Scientist: The target is a bacterial carrier domain-containing protein, possibly just one domain of it: MSELQRLRDAFRTALDLPADAPVDDLRYQDNEKWDSLAHMSLVAAIEDEFSVMIDTDDVIGMSSFGEAVRILGKYGVDVK

The starting binder is a nanobody, numbered sequentially rather than by an antibody scheme: EVQLVESGGGLVQAGGSLRLSCVASGITSSIKGMAWYRQPPGNERDWVATIKGDRTRYADSVKGRFTVSRDNAKNTLYLQMNSLEPEDTATYYCWDLYNRIWGQGTLVTVSS

Where does it sit?

Colleague: On a mostly helical face. Target L37 and M40 offer hydrophobic surface, S41 and A44 lead toward acidic E47 and D48, and a loop from M53 to D55 runs into T56. All structures and binding verdicts here come from computation, not experiment.

Scientist: What does K52F/W95K do, in CDR2 and CDR3?

Colleague: It underperforms the start badly in silico, with no reliable pose. Binder K52 forms salt bridges with target E47 and D48, which phenylalanine cannot. Binder W95 rests on target L37 and hydrogen-bonds to its backbone and to S41; lysine brings charge to that hydrophobic spot. Either replacement could be responsible.

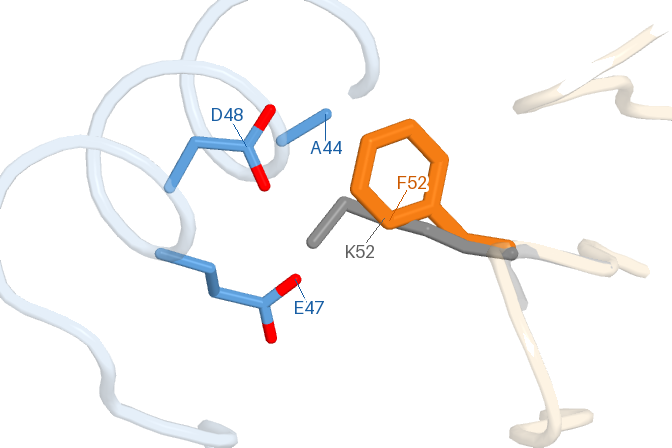
K52F overlaid on the earlier pose near target A44, E47 and D48, with the old side chain gray, the new orange and target residues blue. Each close-up shows one of several predicted models, with close polar atoms joined by dashes; the text follows the consensus of the predictions, so the two can differ.

Scientist: And R55T/Y98H, in the same loops?

Colleague: This design underperforms by a wide margin. Binder R55 touches target M53, bonds to its backbone and pairs with D55, while binder Y98 lies against target A44 and hydrogen-bonds to D48. Shorter side chains may not reach, but the placement is too uncertain to say.

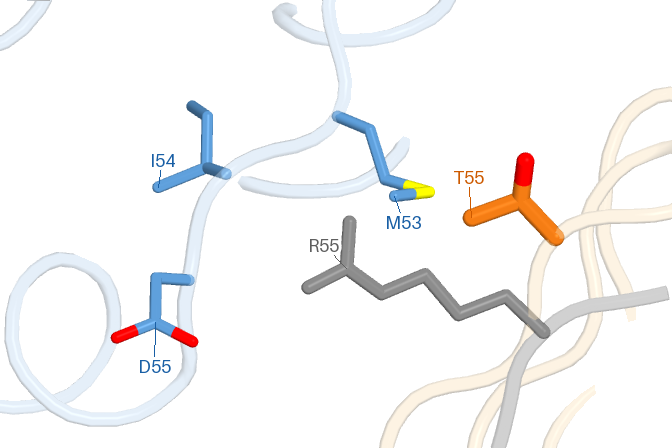
R55T beside target M53, I54 and D55.

Scientist: What about R57N in CDR2?

Colleague: It underperforms heavily, leaving no dependable pose. Binder R57 makes a salt bridge with target E47, bonds to the I54 backbone and touches V59. Asparagine gives up charge and length, which this design apparently needs.

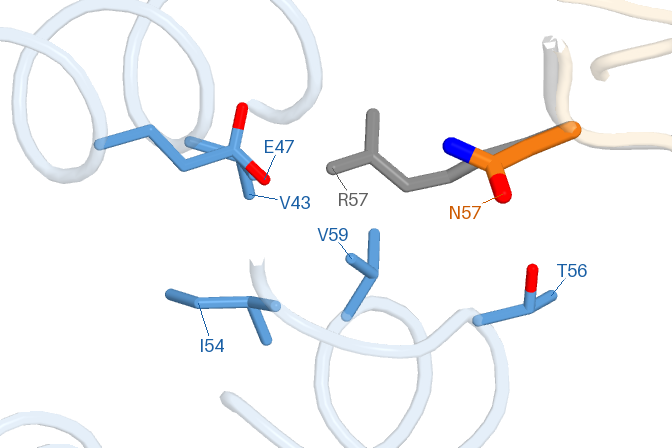
R57N overlaid on the earlier pose near target E47, I54 and V59.

Scientist: Y98E, in CDR3?

Colleague: It strongly underperforms, and the model cannot place it convincingly. Glutamate removes the ring against target A44 and would put negative charge beside D48, so repulsion is a likely cause.

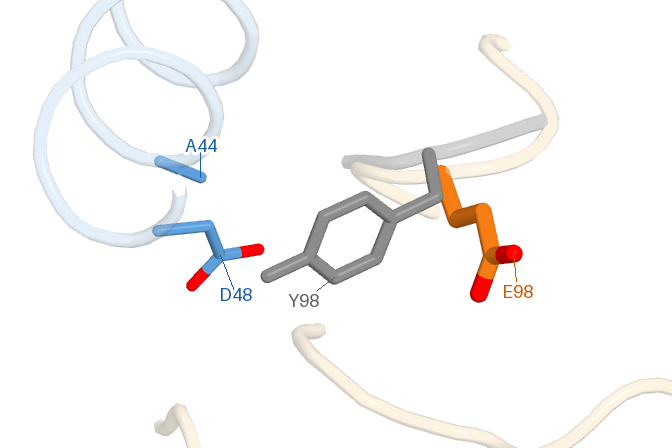
Y98E overlaid on the earlier pose near target A44 and D48.

Scientist: How does Y58R/L97N fare?

Colleague: It underperforms severely, without a settled pose. Binder Y58, in CDR2, only grazes target T56, whereas L97, in CDR3, nestles against target M40, S41 and A44. Polar asparagine seems ill suited there, though the effects can't be separated.

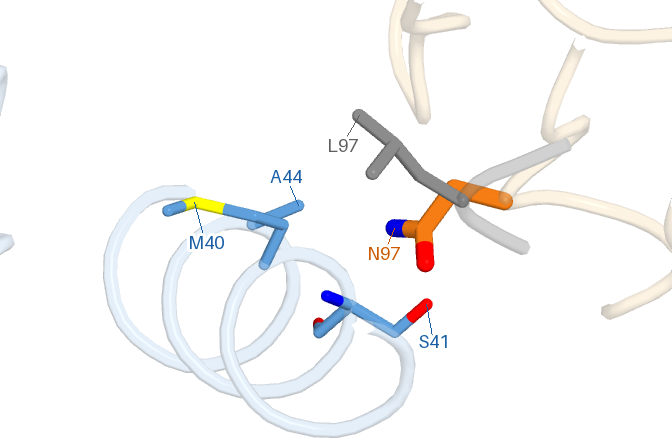
L97N overlaid on the earlier pose near target M40, S41 and A44.

Scientist: And T50I, in CDR2?

Colleague: It underperforms the start. Binder T50 just brushes target M40. Isoleucine might seem a natural partner for methionine, yet no trustworthy pose emerges, and the contacts don't explain why.

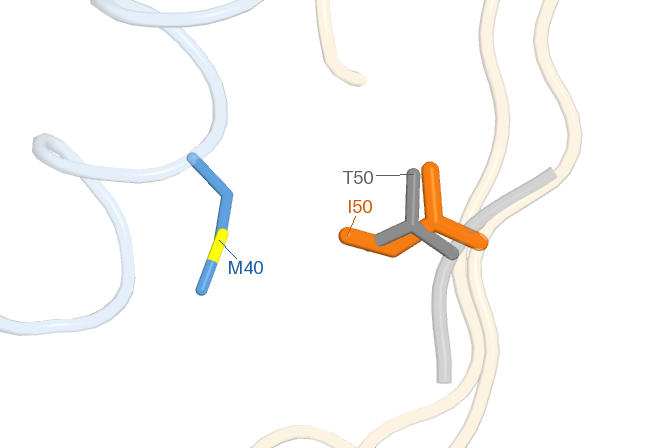
T50I beside target M40.

Scientist: What happens with R55H?

Colleague: It outperforms the start in silico and becomes the incumbent. Histidine still leans on target M53, but loses arginine's bond to that backbone and its salt bridge with D55. Those are evidently dispensable here, though the contacts leave the gain unexplained.

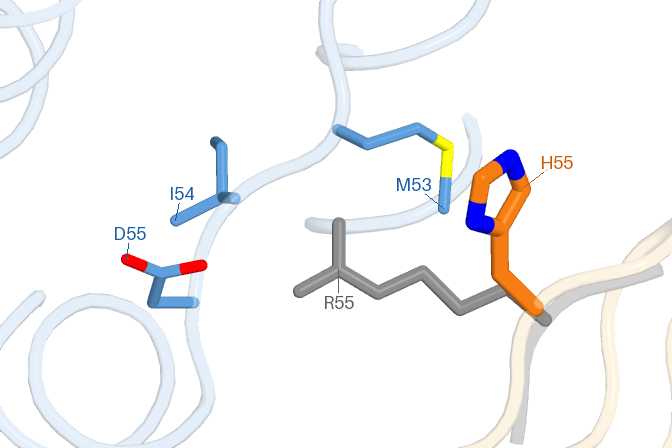
R55H beside target M53, I54 and D55.

Scientist: With H55 carried forward, what about D96L/Y98E in CDR3?

Colleague: That underperforms the incumbent by far, with no credible pose. Binder D96 hardly meets target S41, so leucine's effect is unclear. Glutamate again replaces the tyrosine that bonds to target D48, which may be enough.

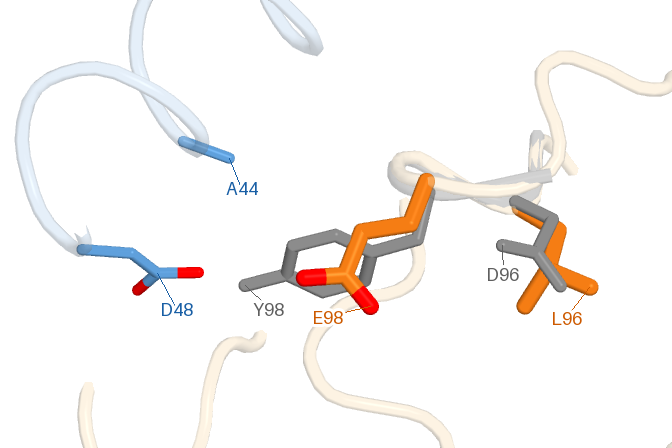
D96L/Y98E overlaid on the earlier pose near target A44 and D48.

Scientist: And the adjacent replacements R57N/Y58N?

Colleague: The pair underperforms. Binder N57 keeps the bond to target I54's backbone and adds one to T56, but loses E47 and V59. Binder N58 bonds to target T56 through its own backbone. Elsewhere, binder W47 reaches target I60, and binder K52 and H55 bond to the backbones of target A44 and I54. These gains apparently don't offset the losses.

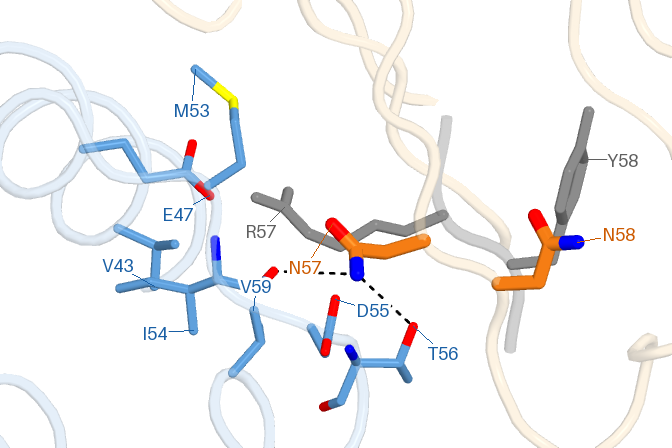
R57N/Y58N near target E47, I54, T56 and V59.

Scientist: R57G/L97R?

Colleague: It underperforms drastically and has no clear placement. Glycine removes the side chain reaching target E47, T56 and V59, while arginine puts a long, charged group where leucine meets target M40. Both could hurt.

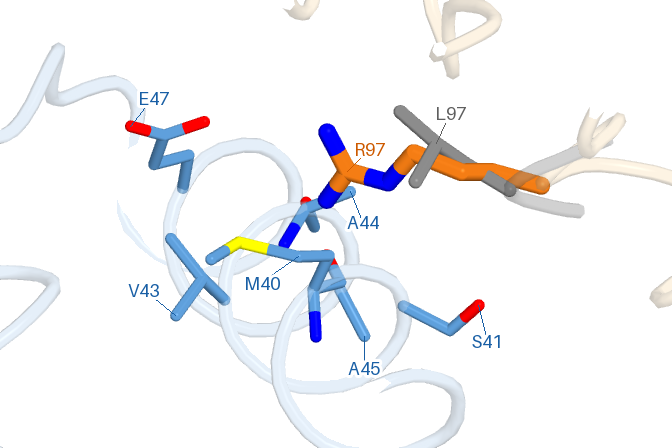
L97R overlaid on the earlier pose near target M40, S41 and A44.

Scientist: Does histidine suit that CDR2 position, as R57H?

Colleague: The design underperforms greatly. Binder H57 bonds to target T56 and the I54 backbone and touches D55, but the E47 salt bridge and V59 contact disappear. Binder W47 also leaves target T56, and binder R100 loses a bond to target A14's backbone, so the cost seems to spread.

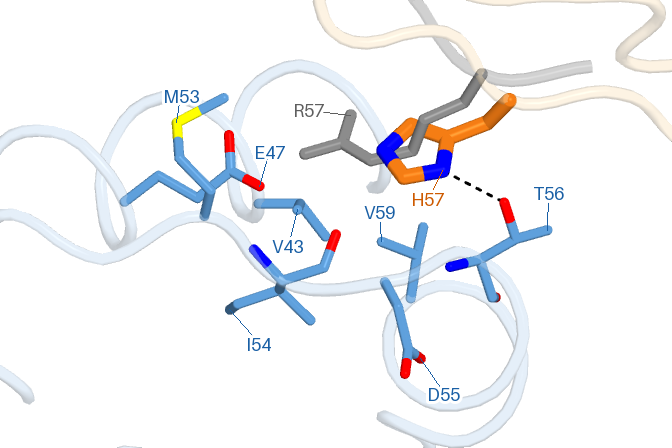
R57H near target E47, I54, D55 and T56.

Scientist: What about R57N alone, now that H55 is present?

Colleague: Again it underperforms badly, with no reliable pose. H55 apparently cannot cover for arginine's lost pairing with target E47. The milder setback with Y58N suggests that asparagine's effect depends on its surroundings.

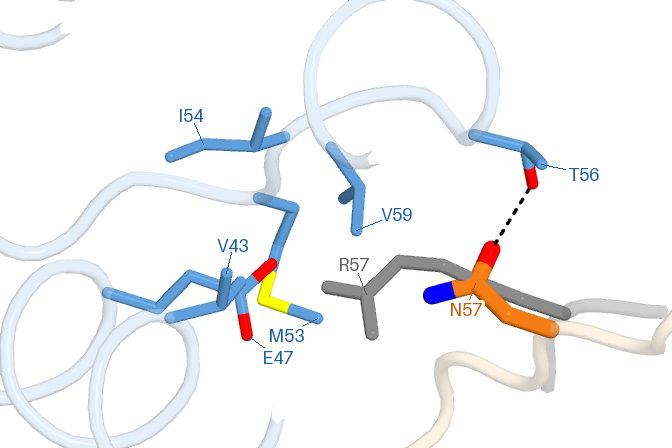
R57N near target E47, I54, T56 and V59.

Scientist: And the longer amide, R57Q?

Colleague: It too underperforms by a large margin, its position unresolved. Glutamine restores some reach but no charge for target E47, so length alone seems insufficient.

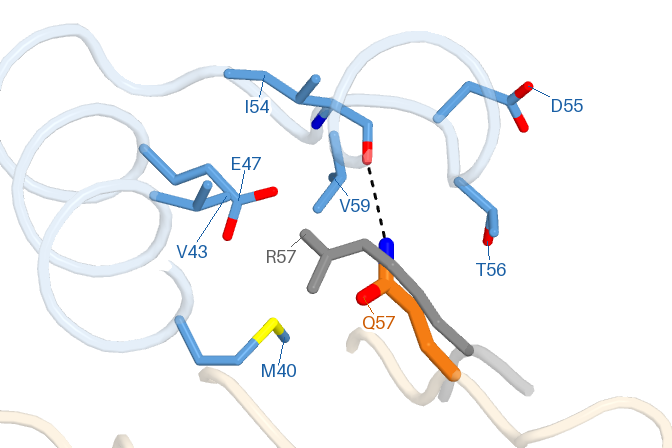
R57Q near target E47, I54, T56 and V59.

Scientist: Something smaller, R57S?

Colleague: Serine underperforms heavily, without a convincing pose. Its hydroxyl can hydrogen-bond, but probably cannot span from target E47 to V59 as arginine does.

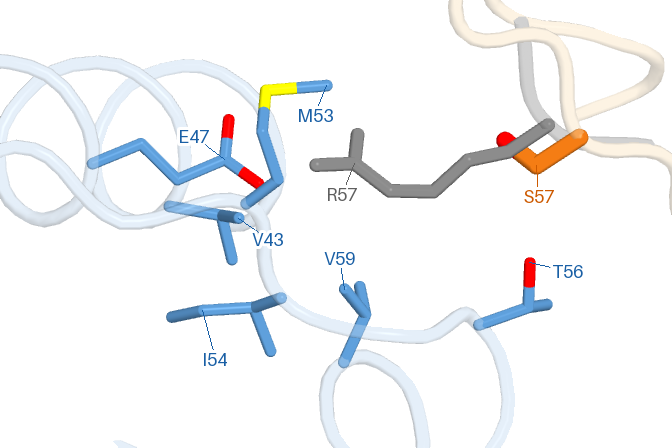
R57S near target E47, I54, T56 and V59.

Scientist: How about K52Q/L97W?

Colleague: This design strongly underperforms and finds no dependable placement. Glutamine removes the positive charge facing target E47 and D48, and tryptophan may crowd the helix around M40 and S41. Neither can be singled out.

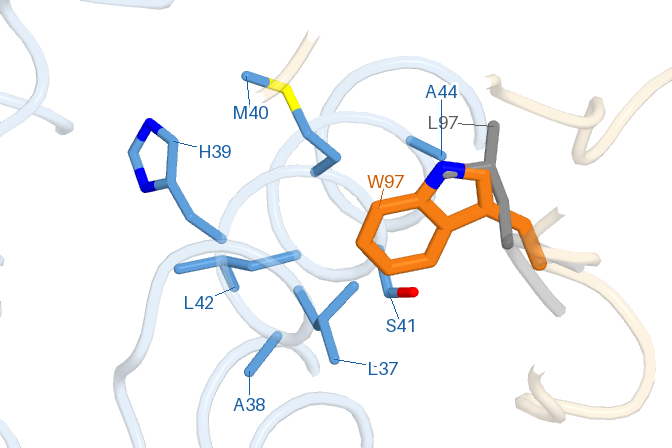
L97W overlaid on the earlier pose near target M40, S41 and A44.

Scientist: And R57N/W95V?

Colleague: It outperforms the incumbent by far in silico and takes its place. Binder N57 gives up target E47 and V59, bonding to T56 and the I54 backbone. Binder V95 still touches target L37, without tryptophan's hydrogen bonds. Binder Y37 gains a bond to target S36, binder H55 bonds to target I54's backbone, and binder R100 meets target L37. Binder Y37 loses target L37, and binder L97 loses target A44.

Since R57N alone does so poorly, valine makes the difference in this background, perhaps by letting the surfaces settle together differently. Whether it would help without N57 is unknown.

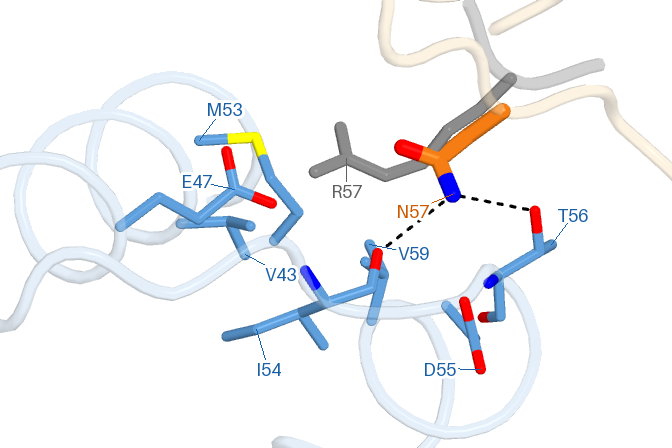
R57N near target E47, I54, T56 and V59.

Scientist: Keeping H55, N57 and V95, what does Y98N/R100Y do in CDR3?

Colleague: It underperforms severely and adopts a different pose. Binder N98 has no lasting contact where tyrosine held target A44 and D48. Binder R100 bonds to target S41 and the A14 backbone, whereas Y100 lands on target L17 and P22 and bonds to N31. The original pair probably helps fix the orientation.

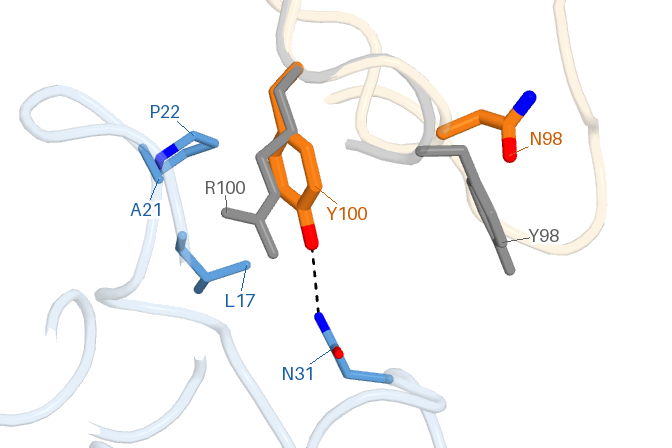
Y98N/R100Y near target L17, P22 and N31, with the old binder overlaid on the new pose.

Scientist: And Y58R by itself?

Colleague: It underperforms by a wide margin. Tyrosine only skims target T56 and arginine makes no stable contact, yet the pose shifts and binder Y98 no longer rests on target D48. Y58 may support the binder's shape, but its contacts alone don't account for this.

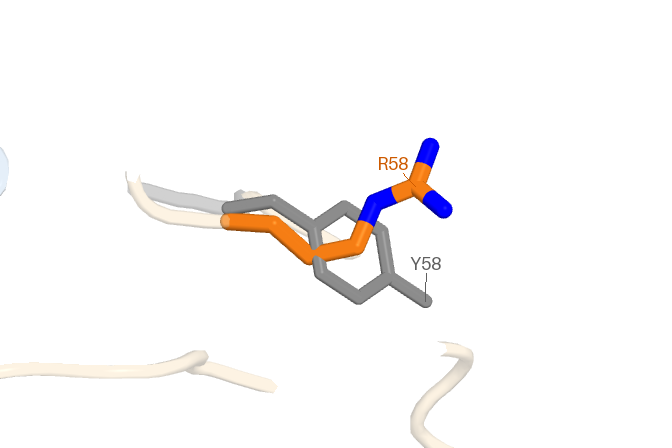
Y58R, with the old binder overlaid on the new pose.

Scientist: What about N57G/V95P?

Colleague: The pair underperforms drastically, with no credible pose. Glycine removes the amide facing target I54 and T56, and proline, replacing the valine on target L37, could distort the base of CDR3. The blame can't be divided.

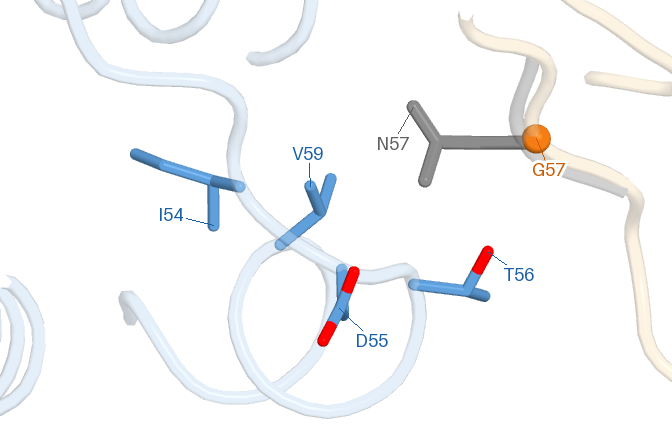
N57G overlaid on the earlier pose near target I54 and T56.

Scientist: Which design comes out best overall?

Colleague: R55H/R57N/W95V, which far outperforms the start in silico and has a confidently predicted interface: EVQLVESGGGLVQAGGSLRLSCVASGITSSIKGMAWYRQPPGNERDWVATIKGDHTNYADSVKGRFTVSRDNAKNTLYLQMNSLEPEDTATYYCVDLYNRIWGQGTLVTVSS

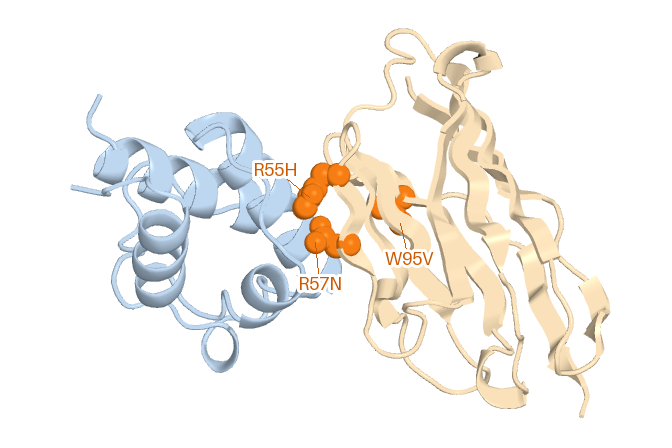
The whole final complex, target pale blue and binder pale orange, with side chains that differ from the start as orange spheres.

Scientist: So what does this target want from a binder?

Colleague: The predictions favor hydrophobic cover for target L37 and M40, supplied by binder V95 and L97 with framework W102 and W47. Target E47 and D48 suit a positive side chain like binder K52, with Y98 adding a ring and a hydrogen-bond donor. Binder Y37 bonds to target S36, and binder R100 links target A14, L37 and S41. Along target M53 to T56, the predictions favor binder H55 and N57, the latter only together with V95. With W95, arginine is the best residue tried at 57.

They disfavor an acid at binder 98, isoleucine at 50 and arginine at 58. Designs replacing K52, L97 or R100 also fare poorly, though each carries another replacement. Binder D60 remains near the like-charged target D57, a possible repulsion that no design addresses.